Designing a minibinder against a Lysobacter putative thioredoxin

The starting design is a 69-residue minibinder that lays a helix, flanked by loops, against a putative thioredoxin from Lysobacter. All structures and outcomes here are computed, and none has been checked by experiment.

Target sequence: MNDGSHPRFFWQFPMRPIREKGLAEALPDDGRLRILFLWGKDCPNCDIAKGQILLTPERFVWPDVDWMHDNVYEDPGMGTHFGLHGIPAFFVFRGAKKLGRISQWPGTDAFVAAIEKLRAAPAPLDSLQELQG

Starting design: MRTVKAIARLKSKRKIGDDYEQTFEVEYEGRRSTVTLEGDESSNKLMAEVMLLIVFPDLDFNAPVNYEQ

Modelled complex:
């Protein structure tokens, strides 16, 4: 693999830049779904993910999902925080609660299906109970 | 009629703060993979379904999961 990284990717597909020190403040307990994209230099699979997102960027934009990112080569504390063993990694949160991670880039269709599954999972049945009451 | 399509076998579970790290060996139509879930128990139930769609891209969006020991 070469040095053909996408250094201007985040200008074409904006994500909120964060550092490990700011992680707690970036995850308010507001119930929103957030994806943290962890990437770094000399990462062919990160380049594949970035390239596939740029092919069909509209498939990766949801009104109820926020994107965040961190370059773990510039911010090694983030890798330590999550016990990271490889990049790319996509950590998913609902509000302040970590749901889990998607390791590696699974391709556009699989990634979109994964996020759609998360989006389709409603809040606790409290919403249904409120409609009845 | 056959309704069971994906199988998940728990390989390890450990508590990490308020979360659990759970590792499953998963199988669908003879293909095997490993998935690791890193949330609390309710998050891991959701993430199991998410990860199966990733590791088995031909799995139906609503396919049921059969848990075995």

The binder's helix turns Leu46, Met47, Val50 and Ile54 toward a largely nonpolar surface formed by the target's strands and a neighbouring helix. Around the rim, binder Glu38, Asp40 and Glu49 form salt bridges with target Arg101, Lys97 and Lys117, respectively. Each candidate mutates the running best, initially this design, and is compared with it.

1. What do glutamate in place of Asp40 and glutamine in place of Phe61 do to the interaction? They are predicted to loosen it greatly. Glu40 keeps the salt bridge to target Lys97, but Gln61 only grazes target Glu116 and Lys117, where the ring rested, and loses the backbone hydrogen bond to Lys117. That loss is the likelier cause.

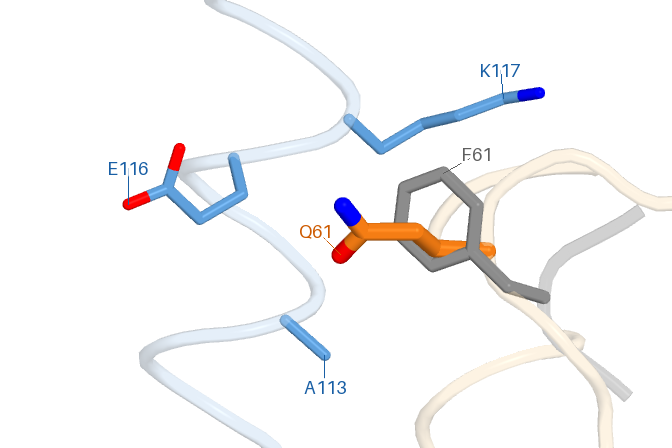
Glutamine in place of Phe61 near target Ala113, Glu116 and Lys117, with the old side chain gray, the new one orange and target residues blue. Each close-up shows one of several predicted models, with close polar atoms joined by dashes; a bond that most other predictions lack is treated as absent in the text.

2. Would I regret ordering tyrosine in place of Phe24 and alanine in place of Ser43? No, predicted binding improves, and this becomes the running best. Position 24, on a strand, makes no lasting target contact. Ala43 touches target Leu99 as serine did, and may suit that greasy neighbour better because it has no hydroxyl and favors a helix.

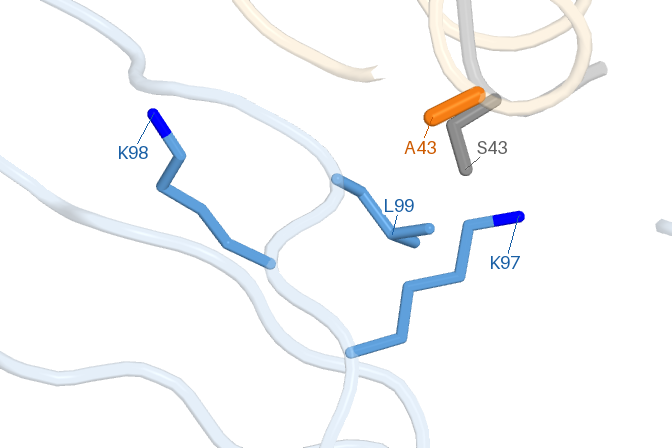
Alanine in place of Ser43, with target Lys97, Lys98 and Leu99.

3. Do proline in place of Asp60 and isoleucine in place of Glu68 help or harm? They help predicted binding and are carried forward. Neither loop position holds the target before or after, and binder Glu49 loses some contact with target Lys117, so the contacts do not explain the gain.

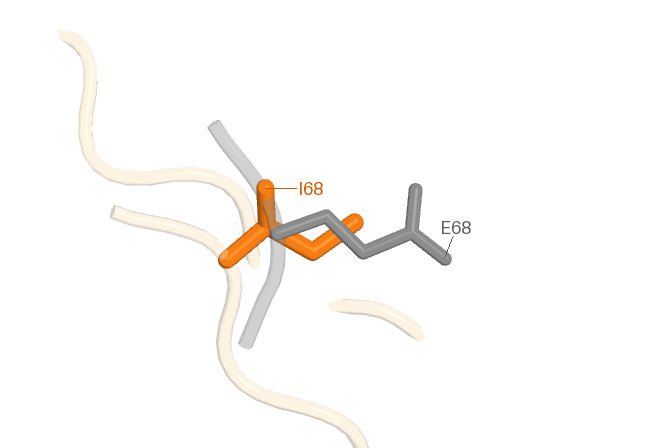
Isoleucine in place of Glu68, with no target residue close enough to draw.

4. How do lysine in place of Ser33 and arginine in place of Lys45 affect the interaction? It holds about steady in the prediction, and the running best stays. Neither position engages the target consistently. Binder Phe61 loses a contact with target Ala120, at no evident cost.

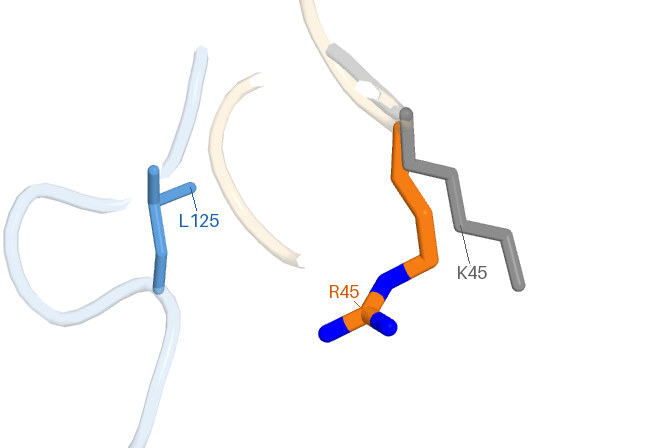
Arginine in place of Lys45, with target Leu125.

5. Are asparagine in place of Asp40 and valine in place of Phe61 an order I'd regret? Probably, as predicted binding gets worse. Neutral Asn40 cannot keep the salt bridge to target Lys97, and binder Ser42 loses its hydrogen bond to that lysine. Val61 retains the backbone bond to target Lys117 but lacks the ring's contact with Glu116, Lys117 and Ala120. Either mutation could be responsible.

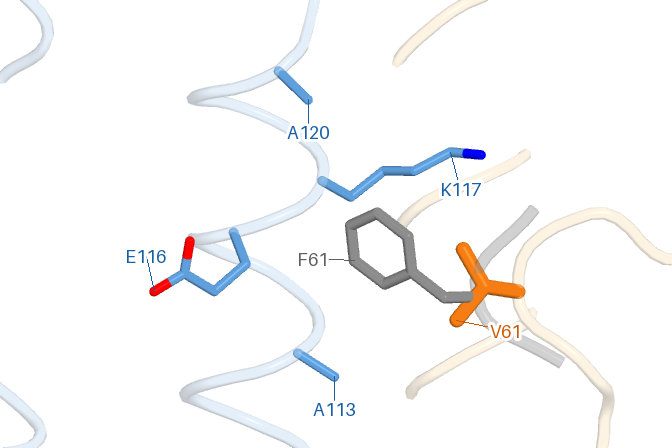
Valine in place of Phe61, with target Ala113, Glu116, Lys117 and Ala120.

6. Do serine in place of Glu38 and phenylalanine in place of Leu46 help or harm binding? They harm it badly in the prediction. Glu38 bridges target Lys98 and Arg101 in the running best, whereas short, neutral serine hardly reaches Lys98. Binder Asp19 also loses a salt bridge to that lysine. Phe46 keeps contact with target Ala121 but gives up Leu118.

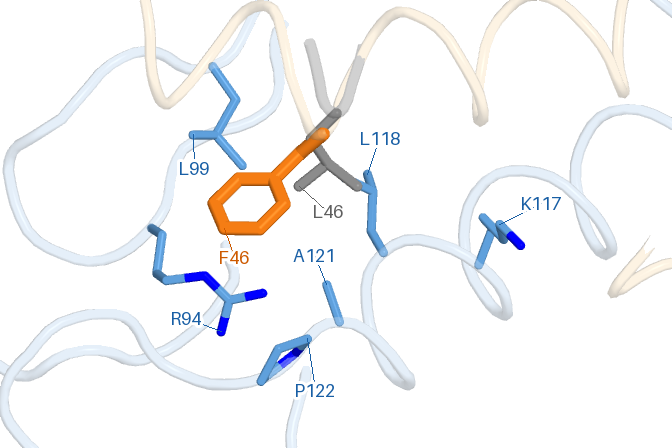
Phenylalanine in place of Leu46, with target residues including Leu99, Leu118 and Ala121.

7. What happens to the interaction with serine in place of Glu38 and tyrosine in place of Met47? It is predicted to weaken sharply, and the binder can no longer be placed reliably. Flexible methionine lies against target Val92, Leu99 and Gly100, where a rigid ring may not fit. The previous candidate had Ser38 and stayed in place, which casts suspicion on the tyrosine.

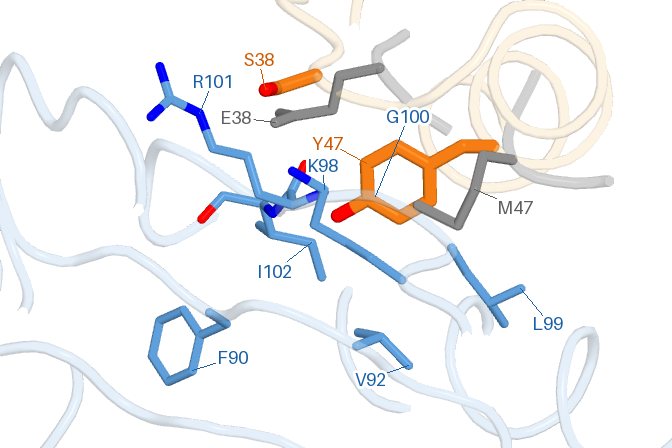
Tyrosine in place of Met47 and serine in place of Glu38, with target residues including Val92, Lys98, Leu99 and Arg101.

8. Would I regret tyrosine in place of Ser42 and phenylalanine in place of Leu53? Very likely, since predicted binding is far worse. Tyr42 trades the hydrogen bond to target Lys97 for one to the Pro122 backbone and leans on Pro124. Phe53 keeps leucine's target partners, Ala113 and Lys117, while binder Asp19 loses target Lys98. The new contacts seem poor compensation for releasing the lysines.

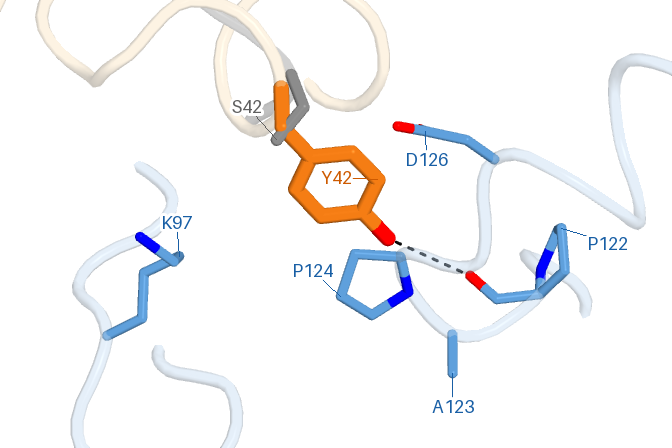
Tyrosine in place of Ser42, with target residues including Lys97, Pro122 and Pro124.

9. Are arginine in place of Met47 and valine in place of Ile54 a help or a harm? A large harm to predicted binding, leaving the binder's position uncertain. Arginine would bring charge to the nonpolar patch at target Val92 and Leu99. Valine shortens a side chain that reaches target Ile102, Pro106 and Ala114. Both plausibly disturb the interface's core.

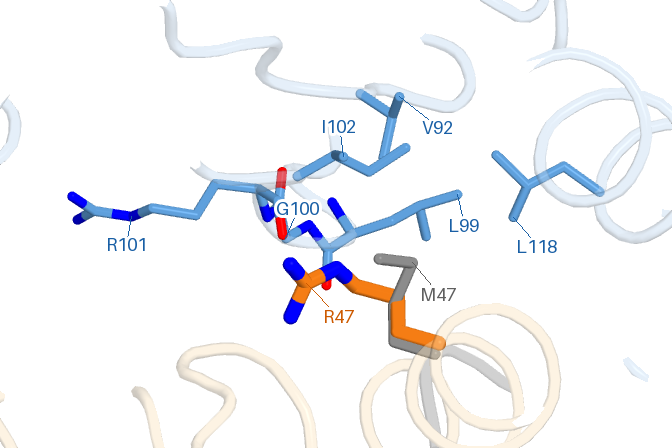
Arginine in place of Met47, laid onto the earlier design's pose, with target residues including Val92, Leu99 and Gly100.

10. What do leucine in place of Ala48 and glutamine in place of Met51 do to the interaction? They are predicted to tighten it, giving a new running best. Met51 only brushes the target, whereas Gln51 hydrogen-bonds to the backbone of target Arg101. Binder Glu38 and Glu49 also gain contact with target Gly100 and Lys117, respectively. Position 48 has no lasting contact, so the new bond is the likelier explanation, though it is not tested alone.

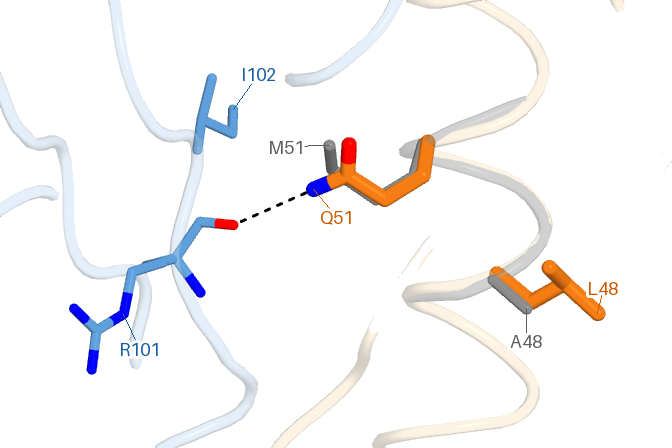
Glutamine in place of Met51 and leucine in place of Ala48, with target Arg101 and Ile102.

11. Would ordering aspartate in place of Glu49 and alanine in place of Leu53 be cause for regret? Probably, because predicted binding worsens. Aspartate keeps the charge but appears too short for the salt bridge to target Lys117, and binder Val50 also loses that lysine. Ala53 still touches target Ala113 and Lys117, with less surface to offer.

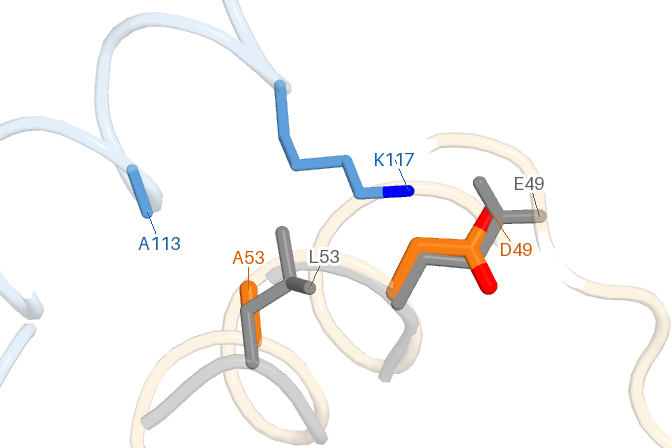
Alanine in place of Leu53 and aspartate in place of Glu49, with target Ala113 and Lys117.

12. Do glutamine in place of Glu38 and tyrosine in place of Met47 help or harm? They greatly harm predicted binding, and no trustworthy arrangement emerges. Glutamine lacks the charge that pairs with target Lys98 and Arg101. Tyrosine again accompanies an unplaceable binder, supporting the idea that there is little room beside target Gly100.

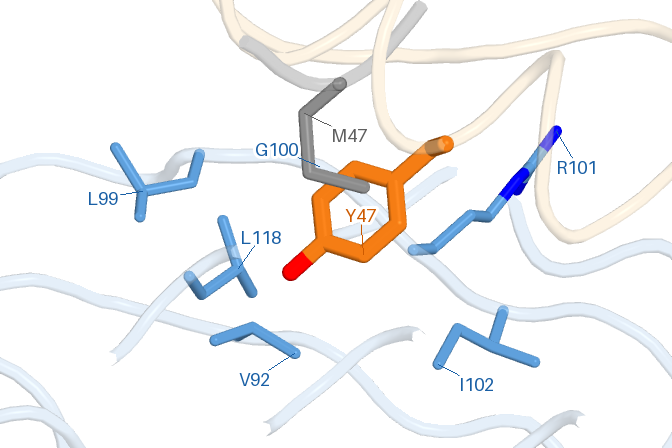
Tyrosine in place of Met47, with target residues including Val92, Leu99 and Gly100.

13. How does the interaction fare with alanine in place of Leu53 and asparagine in place of Phe61? It loosens in the prediction. Ala53 keeps target Lys117 but loses Ala113. Asn61 hydrogen-bonds to Lys117 without covering it or Glu116 as the ring did, suggesting that a polar bond cannot replace the lost nonpolar contact.

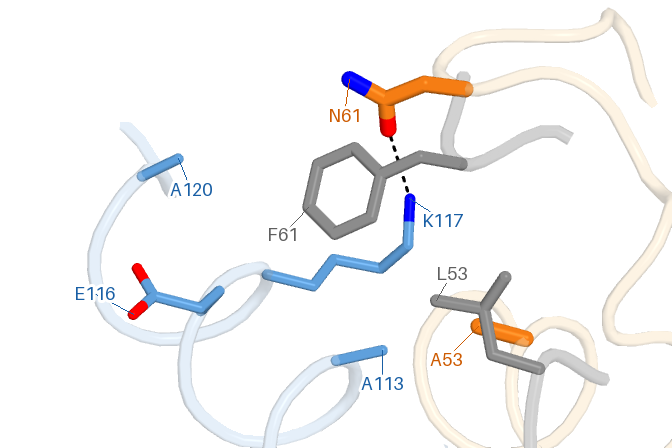
Asparagine in place of Phe61 and alanine in place of Leu53, with target Ala113, Glu116, Lys117 and Ala120.

14. Would I be sorry to order arginine in place of Glu38 and asparagine in place of Ile54? Very likely, as predicted binding falls steeply. Arg38 replaces the salt bridges with a positive charge near target Lys98, which should repel it. Polar Asn54 touches target Pro106 instead of Ile102 and Ala114, and binder Met47 slips from target Val92.

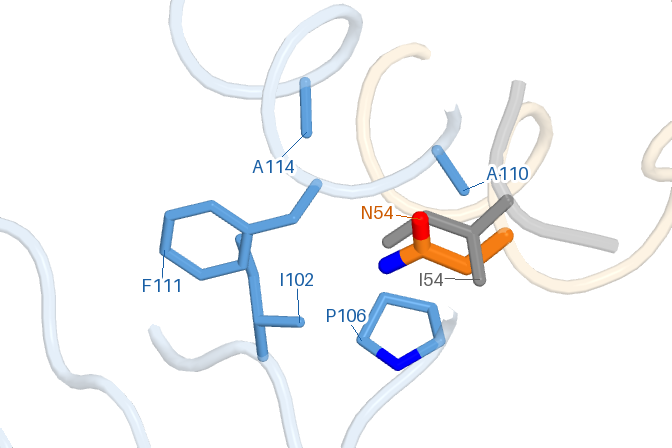
Asparagine in place of Ile54, with target residues including Ile102, Pro106 and Ala114.

15. Is binding helped or harmed by tryptophan in place of Leu53 and tyrosine in place of Ile54? It is predicted to be severely harmed. Trp53 finds no new partners, and Tyr54 keeps target Ile102 but swaps Ala114 for Pro106 and Ala110. Farther off, binder Asp19 and Glu38 lose contacts along the target's strand, so the bulky rings may shift the whole binder.

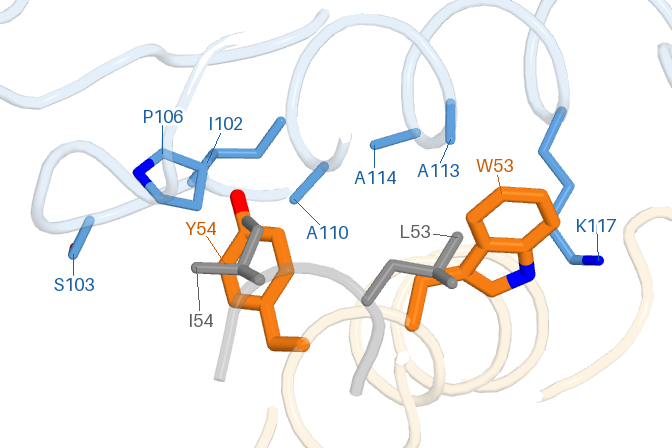
Tyrosine in place of Ile54 and tryptophan in place of Leu53, with target residues including Ile102, Pro106, Ala113 and Lys117.

16. What do valine in place of Ile16 and aspartate in place of Thr23 do to the interaction? They are predicted to loosen it greatly. Neither strand position holds the target, and binder Glu38 loses only its contact with target Gly100. That hardly explains the drop, although aspartate is a poor strand former and might unsettle the binder's sheet.

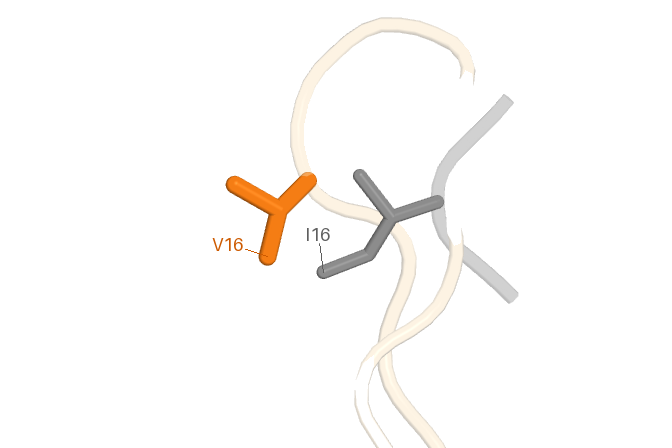
Valine in place of Ile16, with no target residue close enough to draw.

17. Would I regret ordering glutamine in place of Glu38 and tyrosine in place of Leu46? Very likely, for predicted binding is much worse. Gln38 loses the salt bridges to target Lys98 and Arg101, despite matching glutamate's size. Tyr46 leaves target Ala121 and only skims Leu118, so, like phenylalanine, it seems to fit less well than leucine.

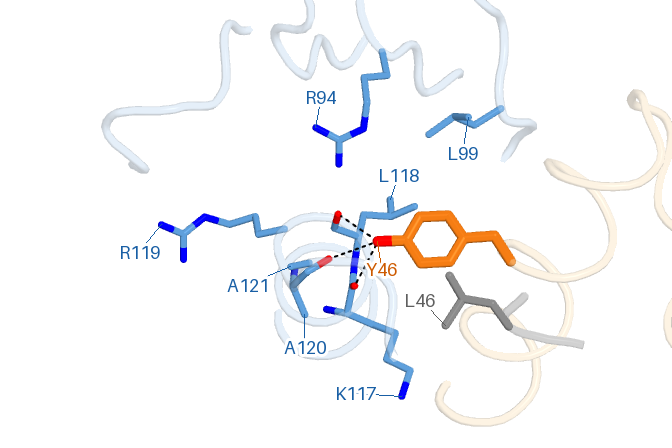
Tyrosine in place of Leu46, with target residues including Leu99, Leu118 and Ala121.

The overall best is candidate 10, which has a confidently modelled interface and is predicted to bind far better than the start. It carries Tyr24, Ala43, Leu48, Gln51, Pro60 and Ile68.

Final design: MRTVKAIARLKSKRKIGDDYEQTYEVEYEGRRSTVTLEGDESANKLMLEVQLLIVFPDLPFNAPVNYIQ

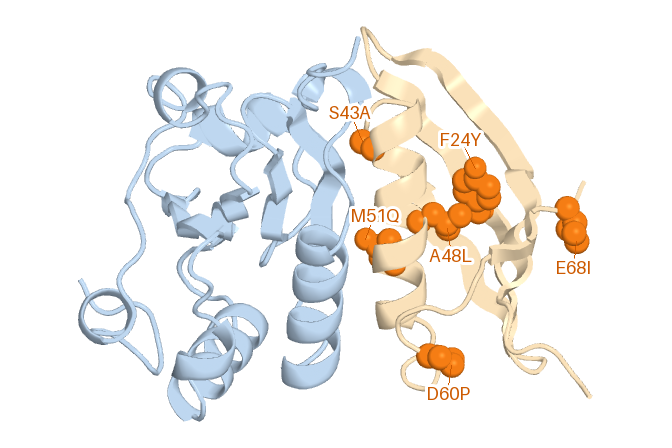
The final complex, with the target pale blue, the binder pale orange and side chains that differ from the start as orange spheres.

Because mutations come in pairs, the preferences at individual positions are inferences. The predictions favor a binder helix with medium-sized nonpolar side chains: Leu46, Met47, Val50, Leu53 and Ile54, against target Val92, Leu99, Ile102, Ala113, Ala114 and Leu118. Beside these, they favor a small Ala43 at target Leu99, Gln51 bonding to the target's Arg101 backbone, and an aromatic Phe61 over target Glu116 and Lys117.

At the rim, they favor acids with the reach to meet the target's positive charges: binder Glu38 for Lys98 and Arg101, Asp19 for Lys98, Asp40 for Lys97 with help from Ser42, and Glu49 for Lys117. They argue against neutralizing or reversing the charge at binder position 38, shortening Glu49, replacing Phe61, or putting rings at 42, 46, 47, 53 or 54. Charge at 47 and smaller side chains at 53 or 54 are also disfavored.